# Fitting a Minibinder to a MerR Family Regulator

A proline sits in a loop between a glycine and a glutamate, offering a small nonpolar ring in otherwise polar company. That loop and a nearby helix form much of the binding site on our target, a MerR family transcriptional regulator from Actinotalea (possibly just one domain of it). Nothing here comes from an experiment: the structures and all effects on binding are computed predictions.

Target sequence: MNYDIEVVELPPRPAAVVRRAKIRPDDVGAFVATAVGEVMTVVRRQGVLPAGPPFTRYGRSADGVLEVEVGVPTSAPVRDVGRVAAMELPGGRAVRTRHTGPYAGVGAAHEAVTHWMTQHGLAVRDLPWESYLDGPEVPRPRTDVVVPCQGVV

Starting 70-residue binder: MELRLDEYSTAEDIIEAARDYIENVPGASPERKKKALKALERYERGVERGEIEADPDTVIALQVWILVLL

Co-folded model of the target and the binder:
Amino acid sequence: MNYDIEVVELPPRPAAVVRRAKIRPDDVGAFVATAVGEVMTVVRRQGVLPAGPPFTRYGRSADGVLEVEVGVPTSAPVRDVGRVAAMELPGGRAVRTRHTGPYAGVGAAHEAVTHWMTQHGLAVRDLPWESYLDGPEVPRPRTDVVVPCQGVV
Amino acid sequence: MELRLDEYSTAEDIIEAARDYIENVPGASPERKKKALKALERYERGVERGEIEADPDTVIALQVWILVLL
């Protein structure tokens, strides 16, 4: 429940992702597992290096339907192959916090960041993402929640 | 060769499936296989000690992490 929340300045980052529109929340886990394999295969075959932890990036359409991007930051842009596409994680000002605990509990970190941003006059500027710093072999894995932000007028 | 840990029902079967995959996957260097096996051993010990609950989200995370390490 107690999250240390910070405002940071991020560099833009090349990344390789698989995107899925119109995904049900119950299907996100299976999609993530499959998508990471596809991404890693493309990245390695092209001689590109992973340049950071795997991430999921969330969006909603006008109808409220969940959309998800799953991928890794990369040392250079990949060439698009199949469902795997190059993209750029947005740089600039962002609100960030670290969740230490079960992956299923990360929603509390999102709620904390949302509340904190309202209290500090900050609005969402671009889609948030979760960056997975530790694997499940760590009993309380670290997950960063990152929300690009801007001032409220 | 596709890794699908969600096809297995016990933590023991999941860990054995992951080990077999890591040991037999083509194209991964011995160094990356060693790192993945080390992470799997830590996971196995954590489950045995009751420090890690092998729920469905954690099993998905295990599959993801193995693929990232390889």
């Amino acid at each position: 429940m107690n999250y240390d929340i910070e405002v940071v300045e991020l560099p833009p980052r090349p990344a390789a992702v698989v995107r899925r529109a119109k995904i049900r929340p119950d299907d996100v886990g299976a999609f993530v597992a499959t998508a990471v394999g596809e991404v890693m295969t493309v990245v390695r075959r092209q001689g590109v290096l992973p340049a950071g932890p795997p991430f999921t990036r969330y969006g909603r359409s006008a109808d409220g339907v969940l959309e998800v991007e799953v991928g890794v930051p990369t040392s250079a842009p990949v060439r698009d192959v199949g469902r795997v596409a190059a993209m750029e994680l947005p740089g600039g000002r962002a609100v960030r916090t670290r969740h230490t605990g079960p992956y299923a509990g990360v929603g509390a970190a999102h709620e904390a960041v949302t509340h904190w941003m309202t209290q500090h006059g900050l609005a969402v500027r671009d889609l948030p993402w979760e960056s997975y710093l530790d694997g499940p072999e760590v009993p309380r894995p670290r997950t960063d929640v990152v929300v690009p932000c801007q001032g409220v007028v | 060769m596709e890794l699908r840990l969600d096809e297995y029902s016990t933590a023991e079967d999941i860990i054995e499936a992951a080990r077999d995959y890591i040991e037999n996957v083509p194209g991964a260097s011995p160094e990356r296989k060693k790192k993945a096996l080390k992470a799997l051993e830590r996971y196995e010990r954590g489950v045995e000690r009751g420090e890690i609950e092998a729920d469905p989200d954690t099993v998905i995370a295990l599959q993801v992490w193995i693929l990232v390490l390889l």

The binder's third helix lies against the target's helix at G29 to R44 and its loop at D134 to P139. The binder's second helix and the loop after it also meet that target loop. Each candidate is compared with the working design, the best so far. Replaced residues always belong to the binder, and the residues they touch belong to the target.

## V64I

Q: V64, in the third helix, rests against V32, A33 and V36. What does V64I do?

A: The calculation disfavors it. I64 keeps V32 and V36 but trades A33 for P54. The chemistry is still hydrophobic, so the extra bulk may be the difficulty.

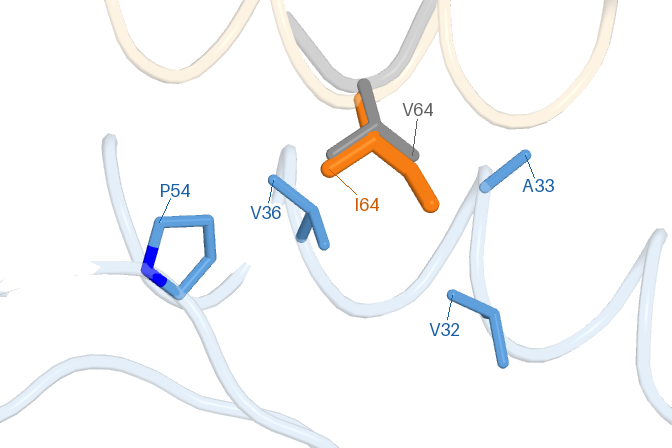
V64I beside V32, A33, V36 and P54, with the old side chain gray, the new one orange and target residues blue. In every panel, a dashed line is a polar contact in that particular model; the text counts only contacts that most of the models share.

## A39L and W65Q

Q: A39, in the second helix, touches E137, while W65, in the third, covers P54 and D134 to P136. How does A39L with W65Q fare?

A: The calculation is indifferent. L39 still meets E137, and Q65 touches G135 and hydrogen-bonds to the backbone of Y132. That bond may offset the lost ring packing.

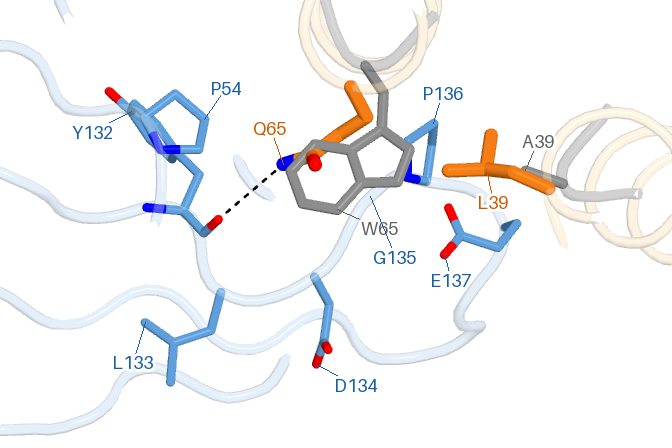
W65Q and A39L with P54 and the stretch from Y132 to E137.

## I52L and L69I

Q: Loop residue I52 lies against E137 and P139, and L69, late in the third helix, only grazes R44. What follows from I52L and L69I?

A: The pair is strongly disfavored. Both residues keep their partners, and the binder's W65 adds L133, so the contacts do not explain the drop.

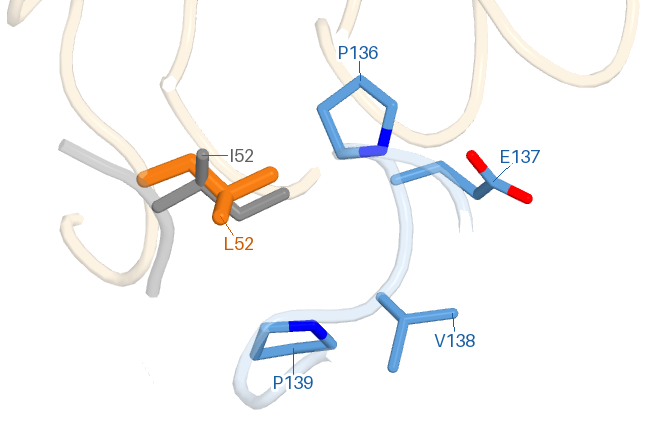
I52L beside target residues P136 to P139.

## L62I

Q: L62, in the third helix, leans on P136. How does the isomer swap L62I turn out?

A: It is heavily disfavored, and the binder has no reliable predicted placement. Isoleucine branches closer to the backbone, which may suit this helix and the proline ring less well.

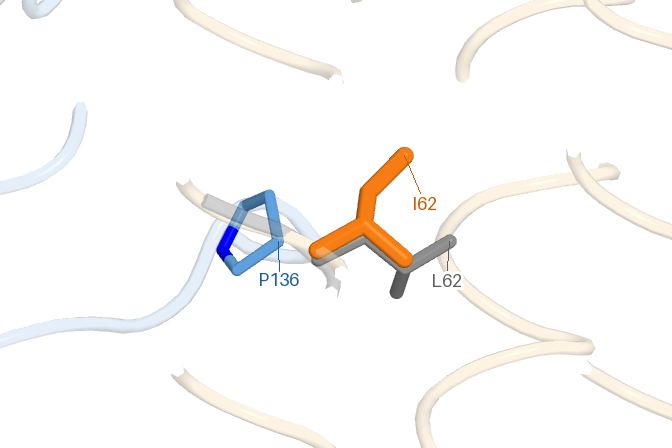
L62I next to P136.

## I52T and V64A

Q: I52 touches E137 and P139, and V64 touches V32, A33 and V36. What happens when both shrink, with I52T and V64A?

A: The calculation strongly disfavors this candidate. T52 has no stable partner, A64 loses V32, and the binder's Y43 leaves P136 and E137. Thinner nonpolar packing at either position could be responsible.

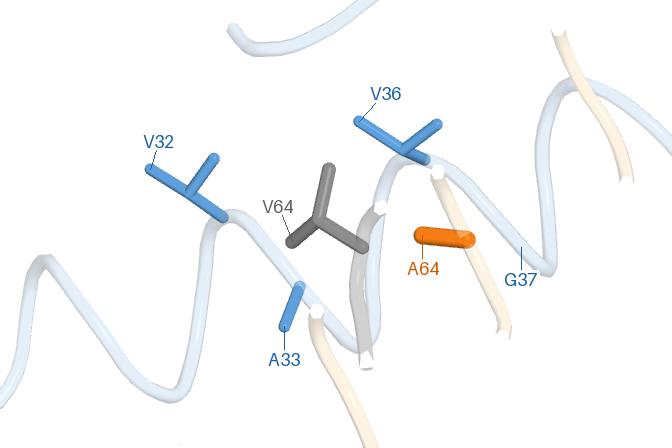
V64A with V32, A33, V36 and G37.

## E51K

Q: E51, in the binder's loop, sits against P139. What does reversing its charge with E51K do?

A: The prediction hardly moves. K51 also touches P139, suggesting that this uncharged partner cares little about the sign of the charge.

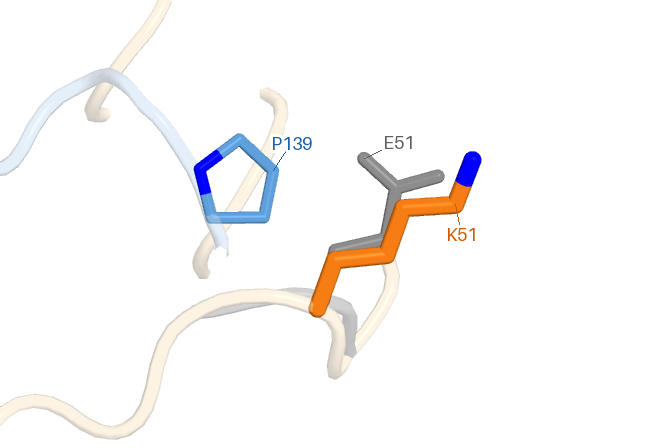
E51K next to P139.

## Y43H and I52L

Q: Y43, in the second helix, covers P136 and E137, while I52 meets E137 and P139. How is Y43H with I52L judged?

A: It is strongly disfavored, with no trustworthy arrangement of the complex. Both replacements face the same target loop and may disturb its packing, but their effects cannot be separated.

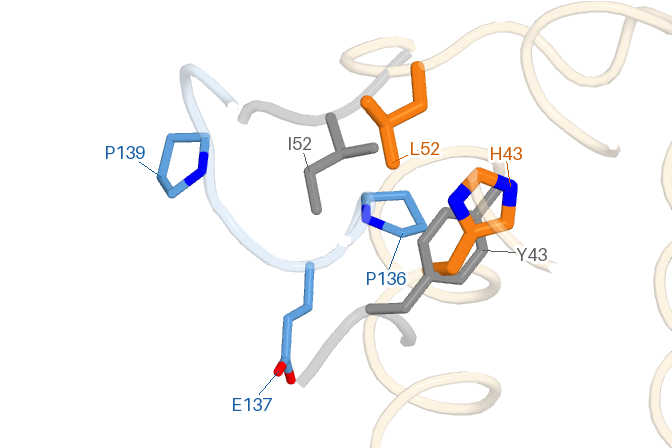
Y43H and I52L with P136, E137 and P139.

## Y43M and L67I

Q: Y43 rests on P136 and E137, and L67, in the third helix, makes a backbone hydrogen bond with R44. What about Y43M and L67I?

A: The calculation disfavors them. M43 keeps its partners, and I67 keeps the bond while adding V36, G37 and M40. However, the binder's W65 slips off P54 and D134, so packing gained in one place may cost packing in another.

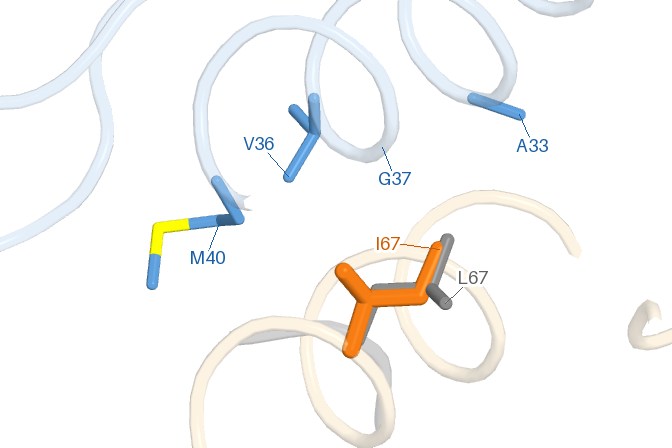
L67I with A33, V36, G37 and M40.

## L62D and V68L

Q: L62 touches P136, while V68, further along the helix, touches P54 and makes a backbone hydrogen bond with R44. Where do L62D and V68L lead?

A: They are heavily disfavored, leaving the binder's position uncertain. Aspartate seems a poor partner for a proline flanked by acidic residues, though the larger L68 could also crowd P54.

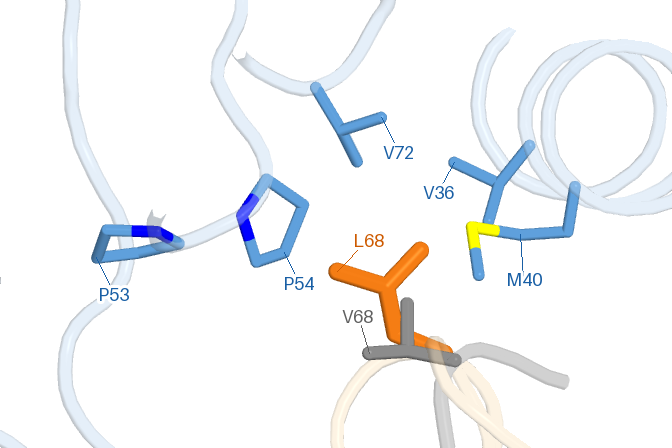
V68L, laid onto the earlier design's pose, with V36, M40, P53, P54 and V72.

## L69K

Q: L69 makes only glancing contact with R44. What is the effect of L69K?

A: The calculation strongly disfavors it and finds no dependable pose. Lysine may be repelled by R44, or leucine may support the binder's own fold. The latter would also fit the earlier candidate containing L69I.

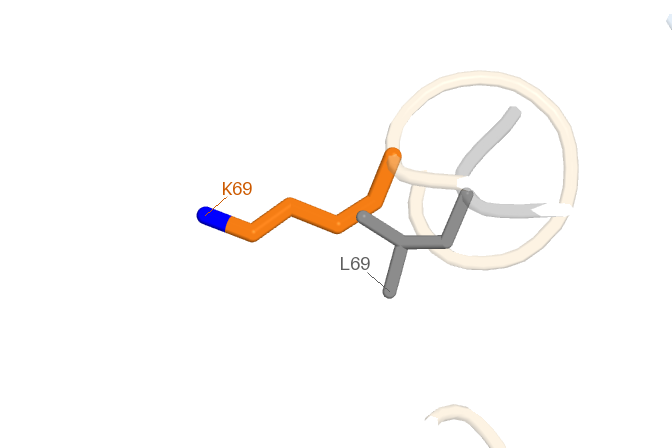
L69K, with no target residue close enough to be drawn.

## Y43H and I60V

Q: Y43 lies on P136 and E137, and I60, in the third helix, on G29. How do Y43H and I60V do together?

A: This pairing is sharply disfavored. H43 keeps its partners and hydrogen-bonds to the backbone of P136, while V60 adds V32, so the contacts offer no explanation. Every candidate lacking Y43 has lost ground, though always with a second replacement.

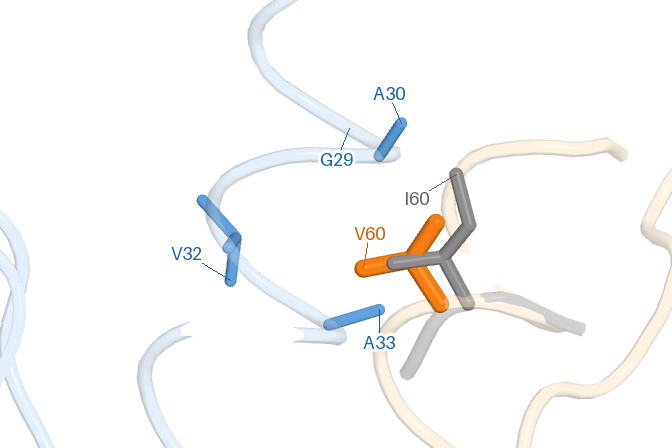
I60V with G29, A30, V32 and A33.

## R42Y and T58I

Q: R42, in the second helix, lies against E137, and T58, in the third, just brushes P136. What comes of R42Y and T58I?

A: Both together are strongly disfavored, and no convincing complex emerges. Removing a positive charge beside E137 may hurt, as might a larger hydrophobic group at 58.

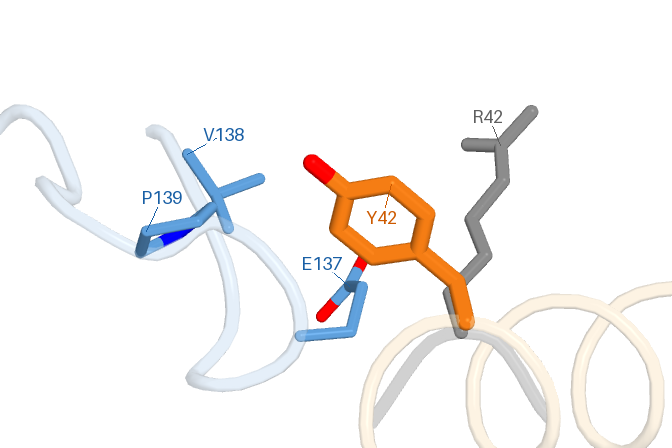
R42Y, laid onto the earlier design's pose, with E137, V138 and P139.

## T58N

Q: T58 is only just in reach of P136. How does T58N fare?

A: The calculation favors it, and it becomes the working design. N58 settles against P136, although the binder's E51 leaves P139 and its L70 loses a backbone hydrogen bond with R44. Asparagine branches further from the backbone than threonine, which may help it reach the ring while staying polar.

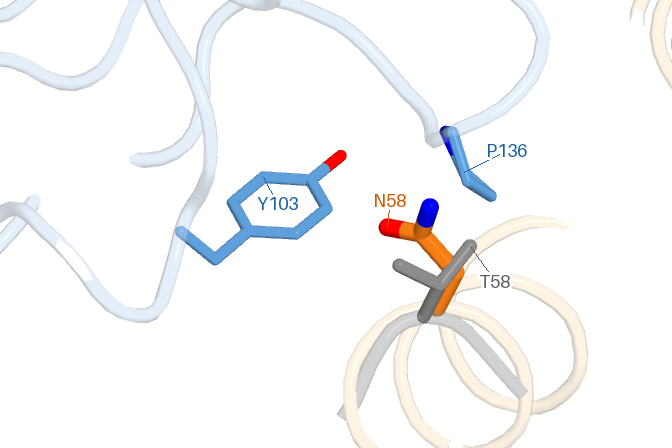
T58N with Y103 and P136.

## R42M and Q63H

Q: R42 touches E137, and Q63, in the third helix, touches A33. What do R42M and Q63H change?

A: The candidate is disfavored. Both new residues keep those partners, and the binder's E51 and L70 regain their contacts, but its N58 leaves P136. That loss, or the missing charge near E137, may be the cost.

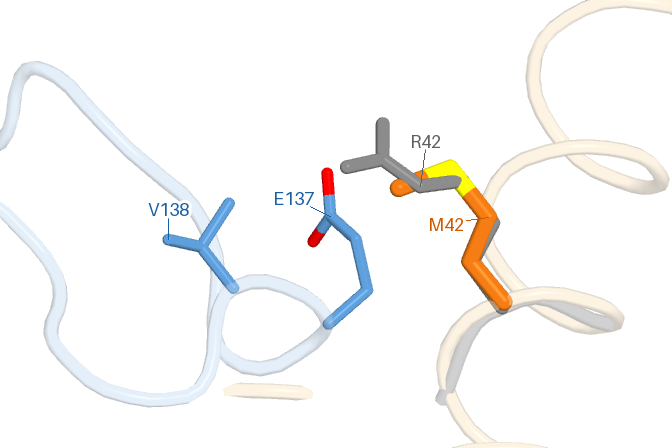
R42M with E137 and V138.

## L70M

Q: L70, the binder's terminal residue, now only skims R44. What does L70M bring?

A: The result is neutral, so leucine stays. M70 makes a backbone hydrogen bond with R44, but a bond at a probably mobile chain end may be worth little.

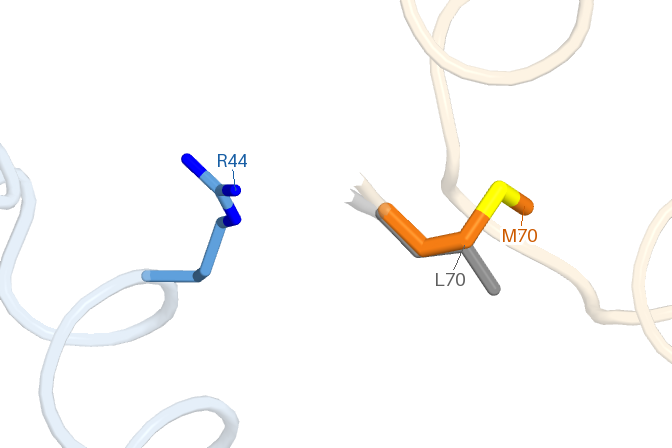
L70M next to R44.

## W65F and L67H

Q: In the working design, W65 covers P54 and L133 to P136 and hydrogen-bonds to E137, while L67 lightly touches A33, V36, G37 and M40. What of W65F with L67H?

A: The pair is favored by the calculation and joins T58N in the working design. F65 lies against P54, Y132, D134 and G135, and H67 against V36 and G37. The binder's Q63 gains a hydrogen bond to the backbone of A33. A smaller ring at 65 may let the helix sit closer, but neither replacement can be credited alone.

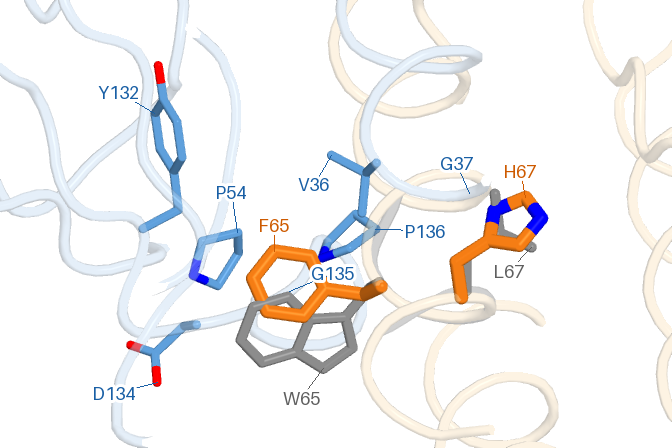
W65F and L67H with V36, G37, P54, Y132 and D134 to P136.

## A39M and A61M

Q: A39 touches E137, and A61, in the third helix, touches Y103 and P136. How do the longer side chains of A39M and A61M fare?

A: The calculation sees little difference, and both alanines stay. M39 keeps E137 and M61 adds Y132, while the binder's Q63 loses its bond to A33. Gain and loss may cancel.

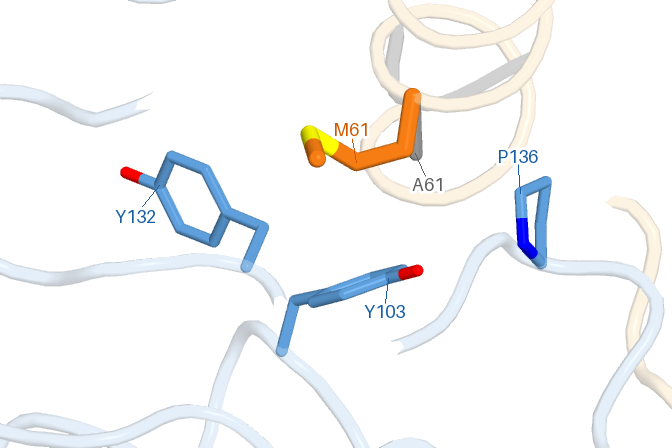
A61M with Y103, Y132 and P136.

## A61M

Q: A61 still sits against Y103 and P136. What does A61M do by itself?

A: It is neither favored nor disfavored, so the working design stands. The same exchange of Y132 packing for the binder's Q63 bond appears, tying it to A61M and suggesting that A39M matters little.

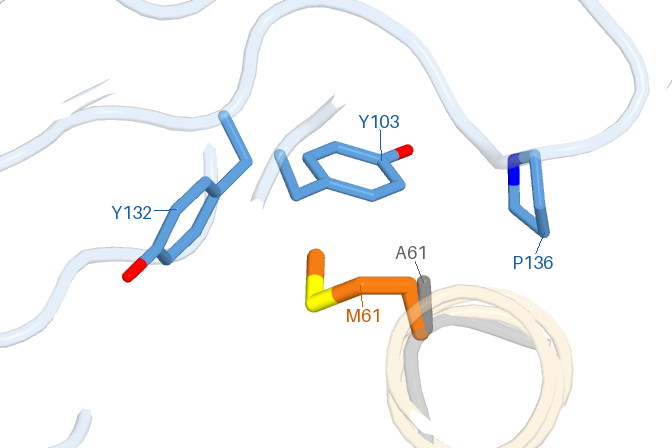
A61M on its own, beside Y103, Y132 and P136.

## The resulting design

The overall best carries T58N, W65F and L67H. The calculation strongly favors it over the start, and its interface is predicted with confidence.

Final sequence: MELRLDEYSTAEDIIEAARDYIENVPGASPERKKKALKALERYERGVERGEIEADPDNVIALQVFIHVLL

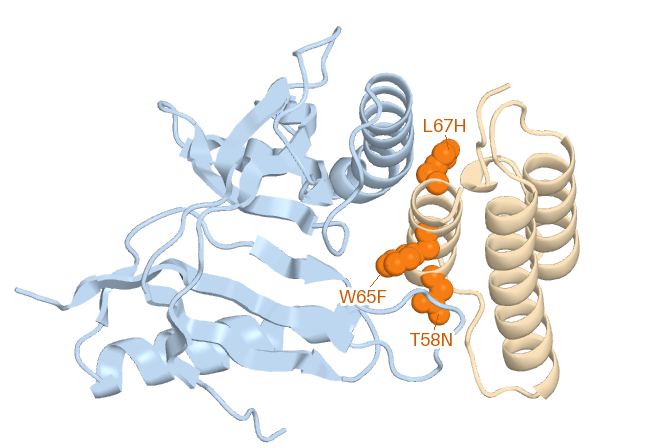
The whole final complex, with the target pale blue, the binder pale orange and side chains that differ from the start as orange spheres.

## What this target wants

The predictions favor a binder that surrounds the target's P136, with asparagine at binder position 58 and leucine at 62, the two choices supported by single replacements. Binder residues Y43, I52 and R42 supply an aromatic ring, a branched hydrophobic group and a positive charge along the same target loop, though the evidence for them comes from paired changes.

Toward the target's V32, V36 and P54, the predictions favor a mid-sized valine at binder position 64, along with F65 and H67 as a pair. The binder's V68 and L70 meet the target's R44 through backbone hydrogen bonds. Binder positions 39, 51, 61 and 70 tolerate the alternatives tried.

The clearest things to avoid in the binder, by these calculations, are isoleucine at 62 or 64 and lysine at 69. Added contacts alone are a poor guide, since several candidates gain them with no predicted benefit.